The target is a proteasome-type protease from Hyphomicrobiales: MVFIQVRLDDTAPHIFERFSQAISQAPEVLECHMVIGGFDYLVKARIADMSLFQDFLERVILPLPGVGETHTYASVADVKPDALLPI

The starting binder is a nanobody: QVQLQESGGGLVQAGGSLRLSCAASGRTVSDLTLGWYRQAPGKERELVATINPGGTITYADSVRGRFTIARDNAKNTVYLQMNSLNPEDTAVYYCNAILNRGDEFYFSSYWGQGTQVTVSS

The two are predicted to dock like this:
């Protein structure tokens, strides 16, 4: 399980709608939340093999509309198994 | 933080060549996966080529055999040599860096501002 902070760098008027529509098509993406803070979206994704994560980032996330900086965190343990990721 | 600056774009006739440069600061290019992406008018951004810290290179099928990615550690710069250009290669070309802190799956990615390449027929 991975969590990706995504910042959009494009100022186009509809960029958030375009990003939301495009990321909804990615089957690896389980959740995508628009947030307030130092980045725009928090993405939760399941990658079957973490050795494939960088390819996923390069081919699925980075081409998405308006994507700027990203920061990824791998979950090493689910400390509270039936809870959503605290934000 | 990694900062990237592209250069070398411009207007070129079909069949011609260009060499793009991407100068990095904040980290050495030997620690990064560096890549070139492009976005043609009316299209989404697409991966063109990558080179990882170990020297493994990938190319998009559409550019294989025509484009070459290379890294110059002394200048902290990655290059894209583009040969046999055709009008379909017209796009804004972006440099991207992925920072992976060793054997951990902690990744950060950064973009340059882009450089325009225009191929006339």
């Amino acid at each position: 399980m991975v969590f990706i902070q995504v910042r959009l760098d494009d100022t186009a008027p509809h960029i958030f709608e375009r990003f939301s529509q495009a990321i909804s098509q990615a089957p690896e993406v389980l959740e995508c939340h628009m947030v307030i803070g130092g980045f725009d979206y928090l993405v939760k994704a399941r990658i079957a093999d973490m050795s494939l994560f960088q390819d996923f980032l390069e081919r699925v996330i980075l081409p998405l509309p308006g994507v700027g900086e990203t920061h990824t965190y791998a979950s090493v343990a689910d400390v509270k198994p039936d809870a959503l990721l605290p934000i | 933080q990694v900062q990237l600056q592209e250069s070398g774009g411009g207007l070129v006739q079909a069949g011609g060549s260009l060499r793009l440069s991407c100068a990095a600061s904040g980290r050495t290019v030997s620690d990064l996966t560096l890549g070139w992406y492009r976005q043609a008018p009316g299209k989404e951004r697409e991966l063109v080529a990558t080179i990882n810290p170990g020297g493994t290179i990938t190319y998009a099928d559409s550019v294989r055999g025509r484009f070459t990615i290379a890294r110059d550690n002394a200048k902290n710069t990655v290059y894209l040599q583009m040969n046999s250009l055709n009008p379909e290669d017209t796009a804004v070309y972006y440099c991207n860096a992925i920072l992976n802190r060793g054997d951990e799956f902690y990744f950060s990615s950064y973009w340059g501002q882009g450089t325009q390449v225009t191929v006339s027929s």

The site combines a target strand, Gly68 to Ala74, with a helix and adjoining loops running from Met50 to Pro63. The binder's CDR3 lies along the strand, with Phe107 and Ser109 pairing backbone to backbone with target Thr72 and Thr70. Binder Tyr37, Ile98, Ser109 and Trp111 gather around target Leu62.

Numbering is sequential along each chain, not an antibody scheme, and every residue from 96 upward is the binder's. All structures and outcomes here are model predictions, so experiments might show something different.

## Trial 1: F105Y, Y106E

What F105Y and Y106E do, basically, is boost predicted binding. Phe105 rests against the target's Met50 and Ala74, whereas Tyr105 reaches Val76 and forms a backbone hydrogen bond with Ala74. Glu106 keeps the tyrosine's contact with target Tyr73. Longer strand pairing may be the benefit, though neither edit is tested alone. Both carry forward into the incumbent, the best design so far.

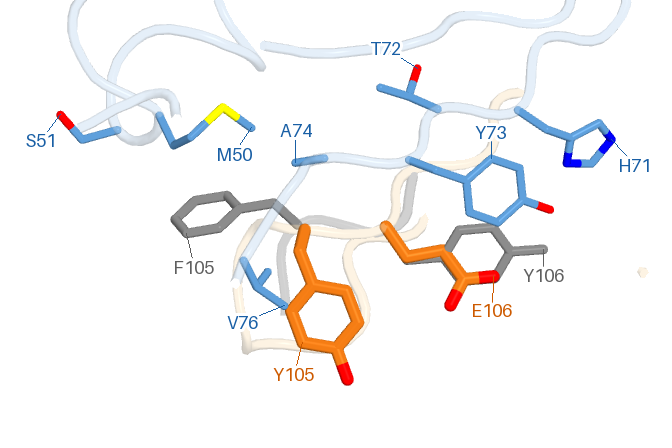
F105Y and Y106E by target Met50, Tyr73, Ala74 and Val76, with old side chains gray, new ones orange and target residues blue. Here and below, any dashes link polar atoms that lie close in one sampled model; the discussion ignores those that don't recur across predictions.

## Trial 2: Y105F, Y110E

The effect of Y105F and Y110E on predicted binding is strongly detrimental. Phe105 keeps the backbone bond to target Ala74, so position 110 is the likelier cause. Tyr110 lies against the target's Glu69 and His71, and its replacement puts a negative charge beside that of Glu69. Ser108 also loses its hydrogen bond to His71. The incumbent stays.

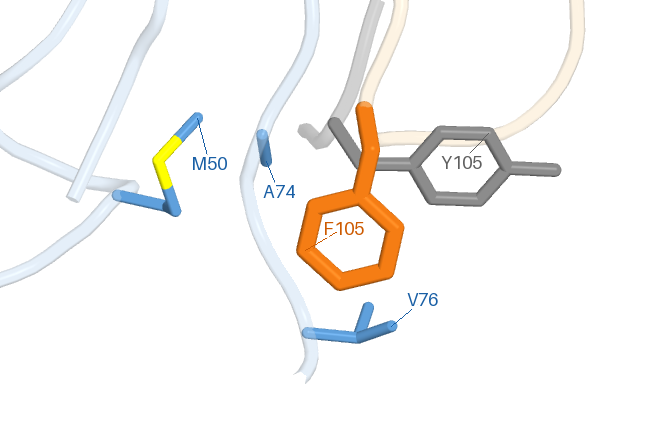
Y105F with target Met50, Ala74 and Val76.

## Trial 3: T58K, E104S

The T58K and E104S changes are roughly neutral for computed binding. Binder Thr58 only grazes target Arg59, while the lysine forms salt bridges with target Asp55 and Glu58. Position 104 gives up only marginal contacts. Exposed salt bridges often barely repay the cost of displacing water, which may apply here. Neither edit is kept.

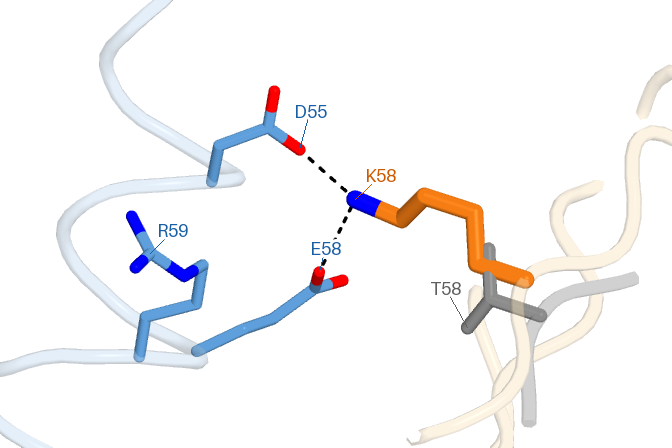
T58K with target Asp55, Glu58 and Arg59.

## Trial 4: T33H, Y105V, E106N, S108T

Together, T33H, Y105V, E106N and S108T sharply reduce modelled binding. Binder His33 touches target Gln54 but lacks the threonine's hydrogen bond. Val105 keeps its backbone pairing while losing target Val76, and Asn106 hardly reaches target Tyr73. Thr108 retains the bond to target His71, but Tyr110 loses contact with that ring. Several small losses probably add up, and the set is dropped.

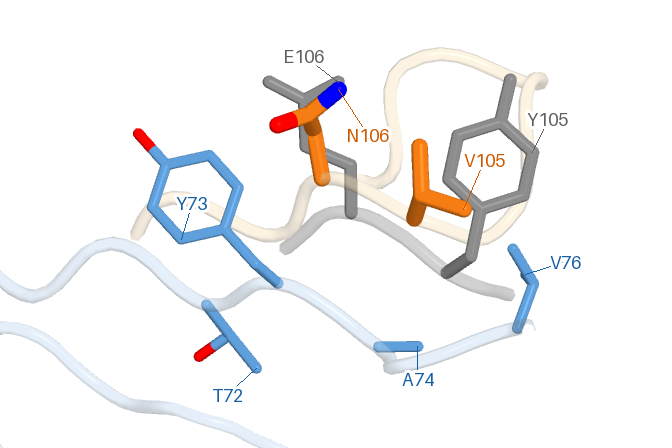
Y105V and E106N with target Thr72, Tyr73, Ala74 and Val76.

## Trial 5: N96G, F107L

The predicted effect of N96G and F107L on binding is about neutral. Gly96 gives up a faint contact with target Leu62. Leu107 preserves the contact with target Phe53 and the pairing with Thr72, and also reaches Gln54 and Leu57. This suggests that a nonpolar side chain can serve here without an aromatic ring. The incumbent is unchanged.

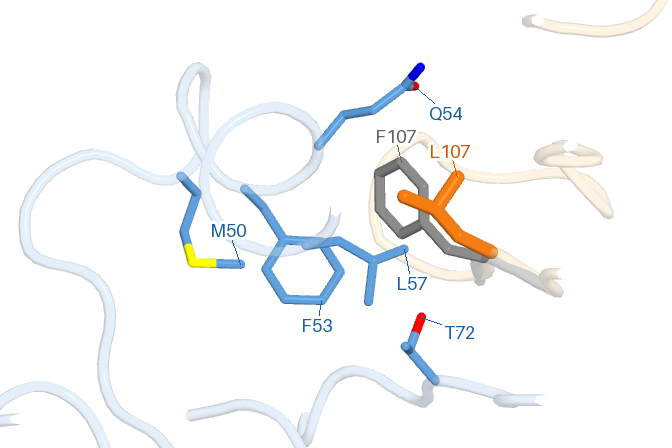
F107L with target Phe53, Gln54, Leu57 and Thr72.

## Trial 6: F107Y, S109I

The F107Y and S109I changes badly hurt predicted binding. Both new side chains find contacts, Tyr107 on the target helix and Ile109 on target Leu62, but the backbone pairing with target Thr72 and Thr70 disappears. Isoleucine also lacks the hydroxyl that serine offers to Thr70. Nonpolar contact apparently cannot make up for an unzipped strand, and both edits are discarded.

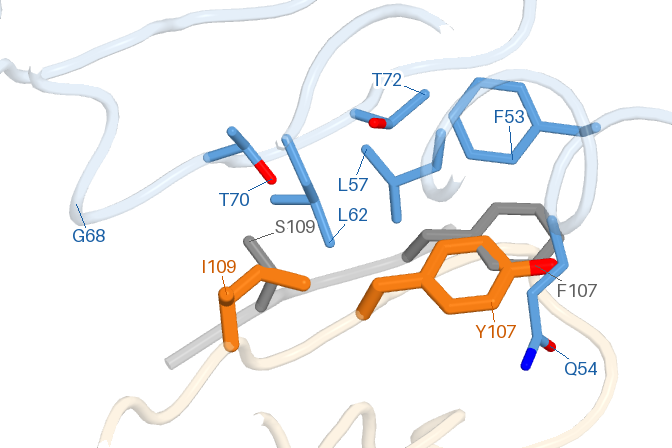
F107Y and S109I with target Phe53, Leu62, Thr70 and Thr72.

## Trial 7: T50D, E104S, F107T, S109H

What T50D, E104S, F107T and S109H do is greatly reduce expected binding. The binder cannot be placed reliably, so only the old contacts offer clues. Binder Thr50 sits near target Glu58, where an aspartate could be repelled. Threonine at 107 offers less nonpolar surface to target Phe53, and histidine at 109 may be too bulky beside target Thr70. None is retained.

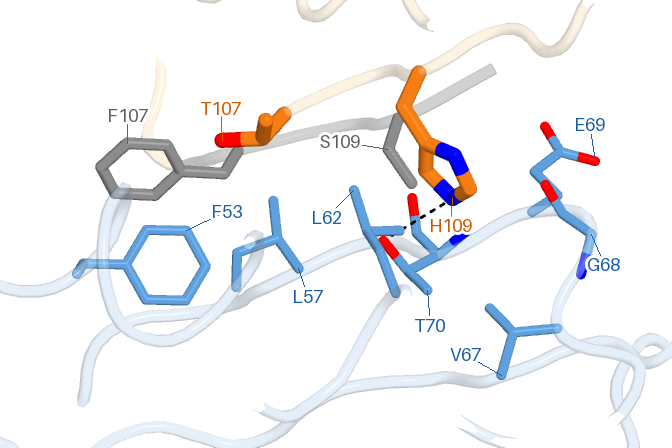
S109H and F107T with target Phe53, Leu57, Leu62 and Thr70.

## Trial 8: I98E, S108E

The effect of I98E and S108E on computed binding is severely detrimental, again with no trustworthy placement. Ile98 normally nestles among the target's Gln54, Leu57, Glu58 and Leu62, a partly greasy, partly acidic patch that probably suits glutamate poorly. The other edit replaces the serine bonded to target His71 and adds more negative charge. The incumbent stands.

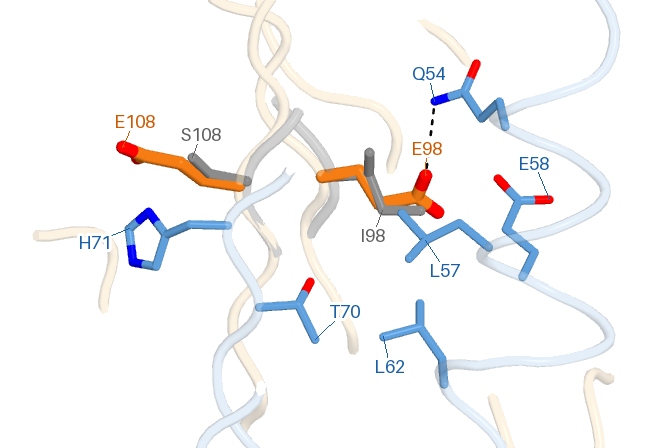
I98E and S108E with target Leu57, Glu58, Leu62 and His71.

## Trial 9: E104D, F107M

The E104D and F107M changes are essentially neutral for predicted binding. Asp104 is as peripheral as the glutamate. Met107 keeps the contact with target Phe53 and the pairing with Thr72, and adds Gln54. Like leucine, methionine seems an adequate nonpolar substitute, but these edits are not carried forward.

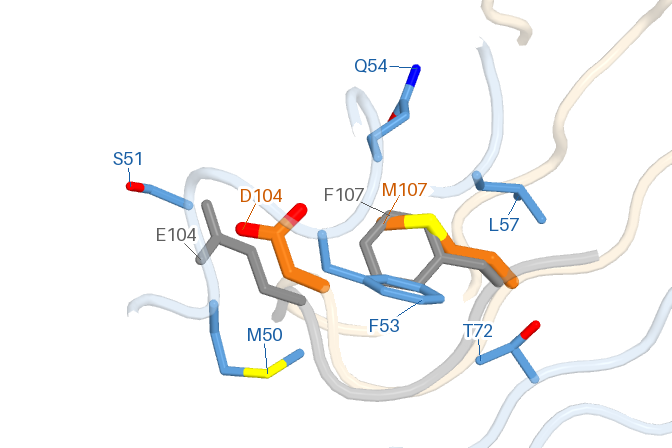
F107M and E104D with target Met50, Phe53, Gln54 and Thr72.

## Trial 10: N96L, Y110H

N96L and Y110H, taken together, reduce modelled binding. Leu96 makes fuller contact with target Leu62 than the asparagine does, but Ile98 and Ser109 lose theirs. His110 trades the tyrosine's packing against target Glu69 and His71 for a hydrogen bond to Glu69, and Ser108 loses its bond to His71. The new contacts seem worth less than the old, and the incumbent remains.

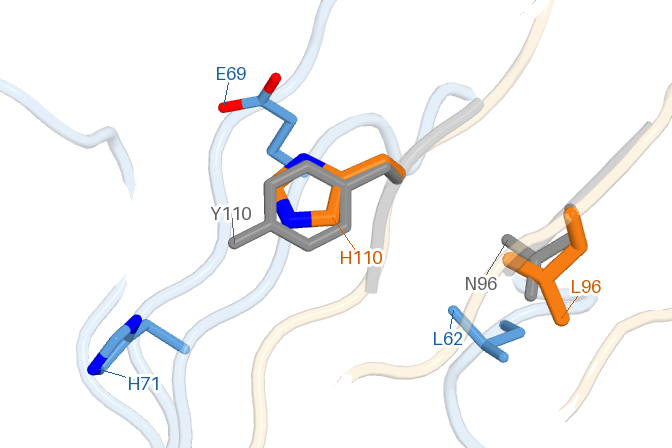
Y110H and N96L with target Leu62, Glu69 and His71.

## Trial 11: E104R, S108T

The predicted effect of E104R and S108T on binding is detrimental. Arg104 finds no lasting partner where glutamate had weak ones. Thr108 keeps the hydrogen bond to target His71 and presses against the ring, while Tyr110 loses contact with it, as in trial 4. The extra methyl group may crowd the tyrosine away, though the charge reversal could also matter. Both edits are dropped.

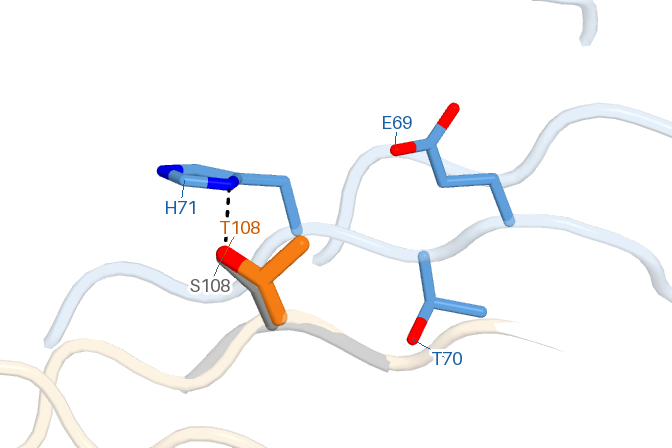
S108T with target Glu69, Thr70 and His71.

## Trial 12: T28S, I57L, D103G, E104P

The T28S, I57L, D103G and E104P changes help predicted binding. Binder positions 28, 57 and 103 have no stable target contact before or after, and Pro104 only brushes target Ala74, so direct contacts do not explain the gain.

Their CDR3 neighbors do shift. Arg101 gains a hydrogen bond to the backbone of target Thr72, and Tyr105 settles onto target Met50 and Phe53 while giving up its pairing with Ala74. Ile98 loses target Gln54, and Glu106 loses target Tyr73. Glycine and proline may favor a different turn in the loop, though no single edit can be credited. All four enter the incumbent.

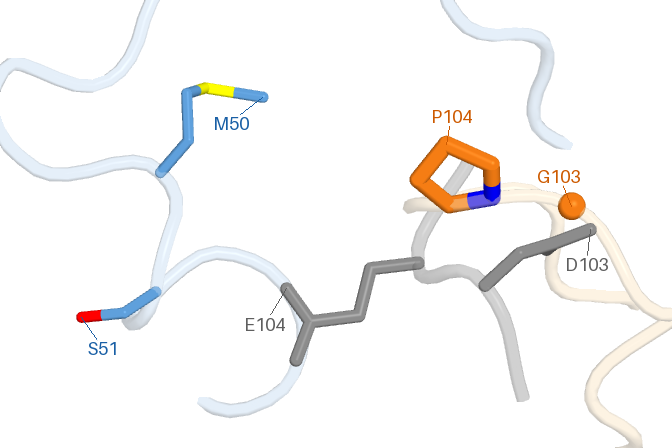
E104P and D103G with target Met50 and Ser51.

## Trial 13: S109D, Y110L

What S109D and Y110L do is cut predicted binding drastically, leaving the complex too uncertain to read. Ser109 bonds to target Thr70 through both backbone and hydroxyl, and aspartate would bring a charge close to target Leu62 and Glu69. Leucine also lacks the flat ring that Tyr110 lays against target His71. Either could be responsible, and neither is kept.

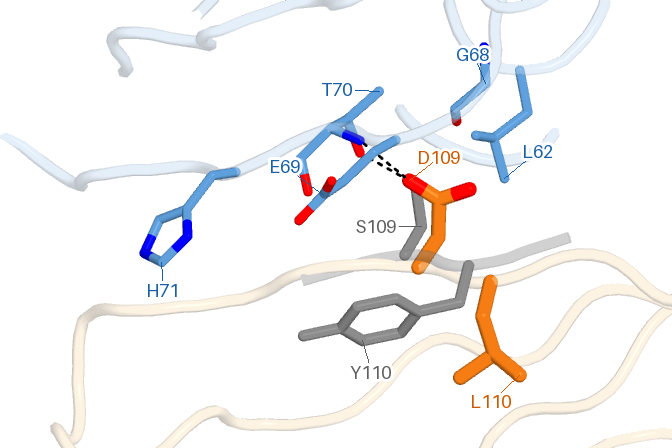
S109D and Y110L with target Leu62, Glu69, Thr70 and His71.

## Trial 14: Y105H, S108Y

The effect of Y105H and S108Y on modelled binding is very unfavorable. His105 regains the pairing with target Ala74 but leaves Met50 and Phe53, so that bond alone seems insufficient. Tyr108 touches target His71 without the serine's hydrogen bond, and Arg101 and Phe107 each lose a bond to target Thr72. The incumbent holds.

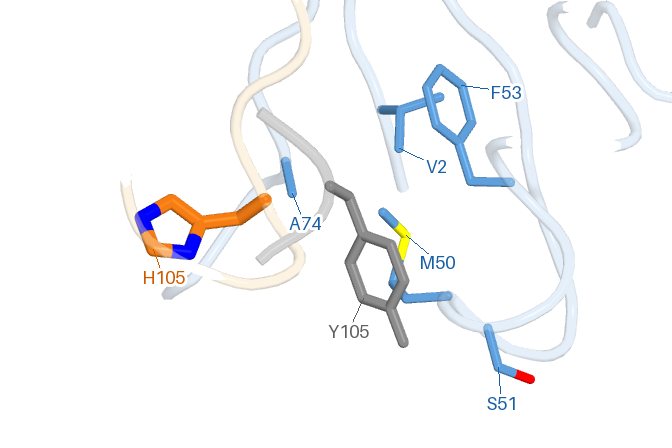
Y105H with target Met50, Phe53 and Ala74.

## Trial 15: R101W, Y105D

The R101W and Y105D changes greatly hurt computed binding. Neither new residue holds onto the target. Arg101's contacts with target Thr72 and Tyr73 vanish, as does Tyr105's cover over target Met50, Phe53 and Ala74, a nonpolar patch unlikely to welcome aspartate. Phe107 also loses its backbone pairing with Thr72. Both edits are rejected.

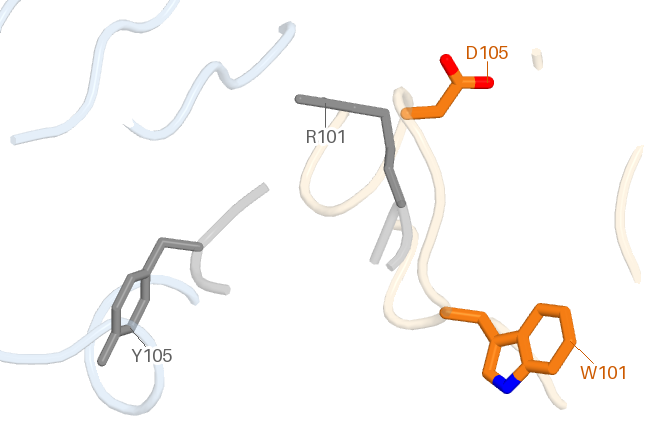
Y105D and R101W, with the old binder overlaid on the new pose and no target residue near enough to draw.

## Trial 16: N96D, P104T

N96D and P104T together reduce predicted binding by a wide margin. Asp96 grazes target Leu62 just as asparagine does, and Thr104 loses only a slight touch on target Ala74. However, the backbones of Tyr105 and Phe107 each lose a hydrogen bond to target Thr72. Removing proline may loosen this version of the loop, or a charge near Leu62 may be costly. The incumbent is kept.

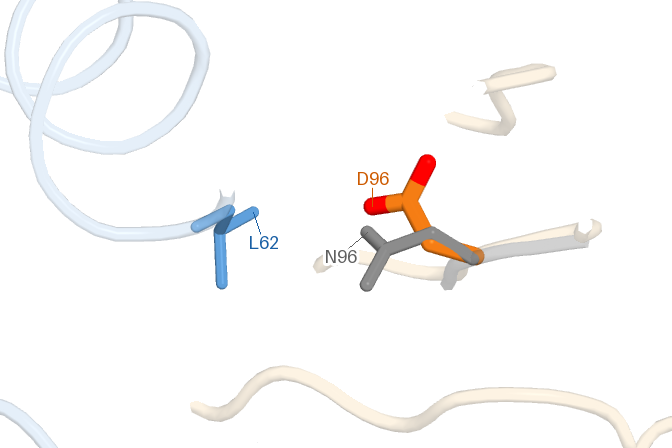
N96D with target Leu62.

## What the target wants

The best design comes from trial 12 and is predicted to bind far better than the start, with a confidently modelled interface. It carries T28S, I57L, D103G, E104P, F105Y and Y106E: QVQLQESGGGLVQAGGSLRLSCAASGRSVSDLTLGWYRQAPGKERELVATINPGGTLTYADSVRGRFTIARDNAKNTVYLQMNSLNPEDTAVYYCNAILNRGGPYEFSSYWGQGTQVTVSS

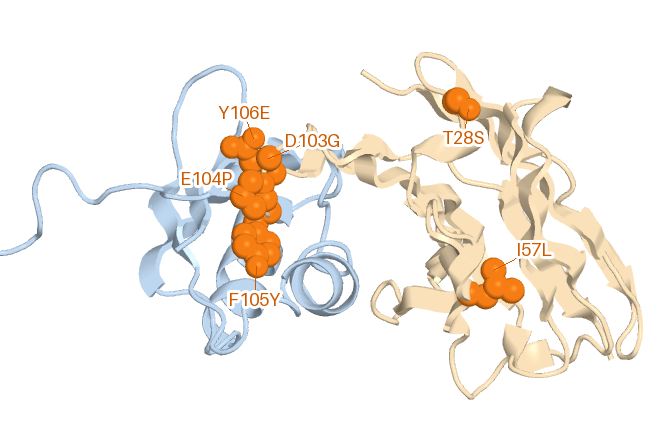
The final complex, with the target pale blue, the binder pale orange and the changed side chains as orange spheres.

The predictions favor a CDR3 that pairs with the target strand at Thr70 and Thr72 while covering the nonpolar surface beside it. That means small serines at 108 and 109 to bond with target His71 and Thr70, tyrosine at 110 against target Glu69 and His71, and tyrosine at 105 over target Met50 and Phe53. Position 107 appears to accept phenylalanine, leucine or methionine. Arg101 adds a bond to the strand, possibly helped by a Gly103–Pro104 turn.

Ile98 covers target Leu62 together with the binder's framework Tyr37 and Trp111, and binder Arg45 bonds to the backbone nearby, although those framework residues are never varied.

The predictions disfavor designs with new acidic residues at 96, 98, 105 or 108 to 110, and those with larger side chains at 108 or 109, with the caveat that these edits all come in combinations. Above all, they favor keeping the strand's hydrogen bonds over trading them for extra side-chain contact.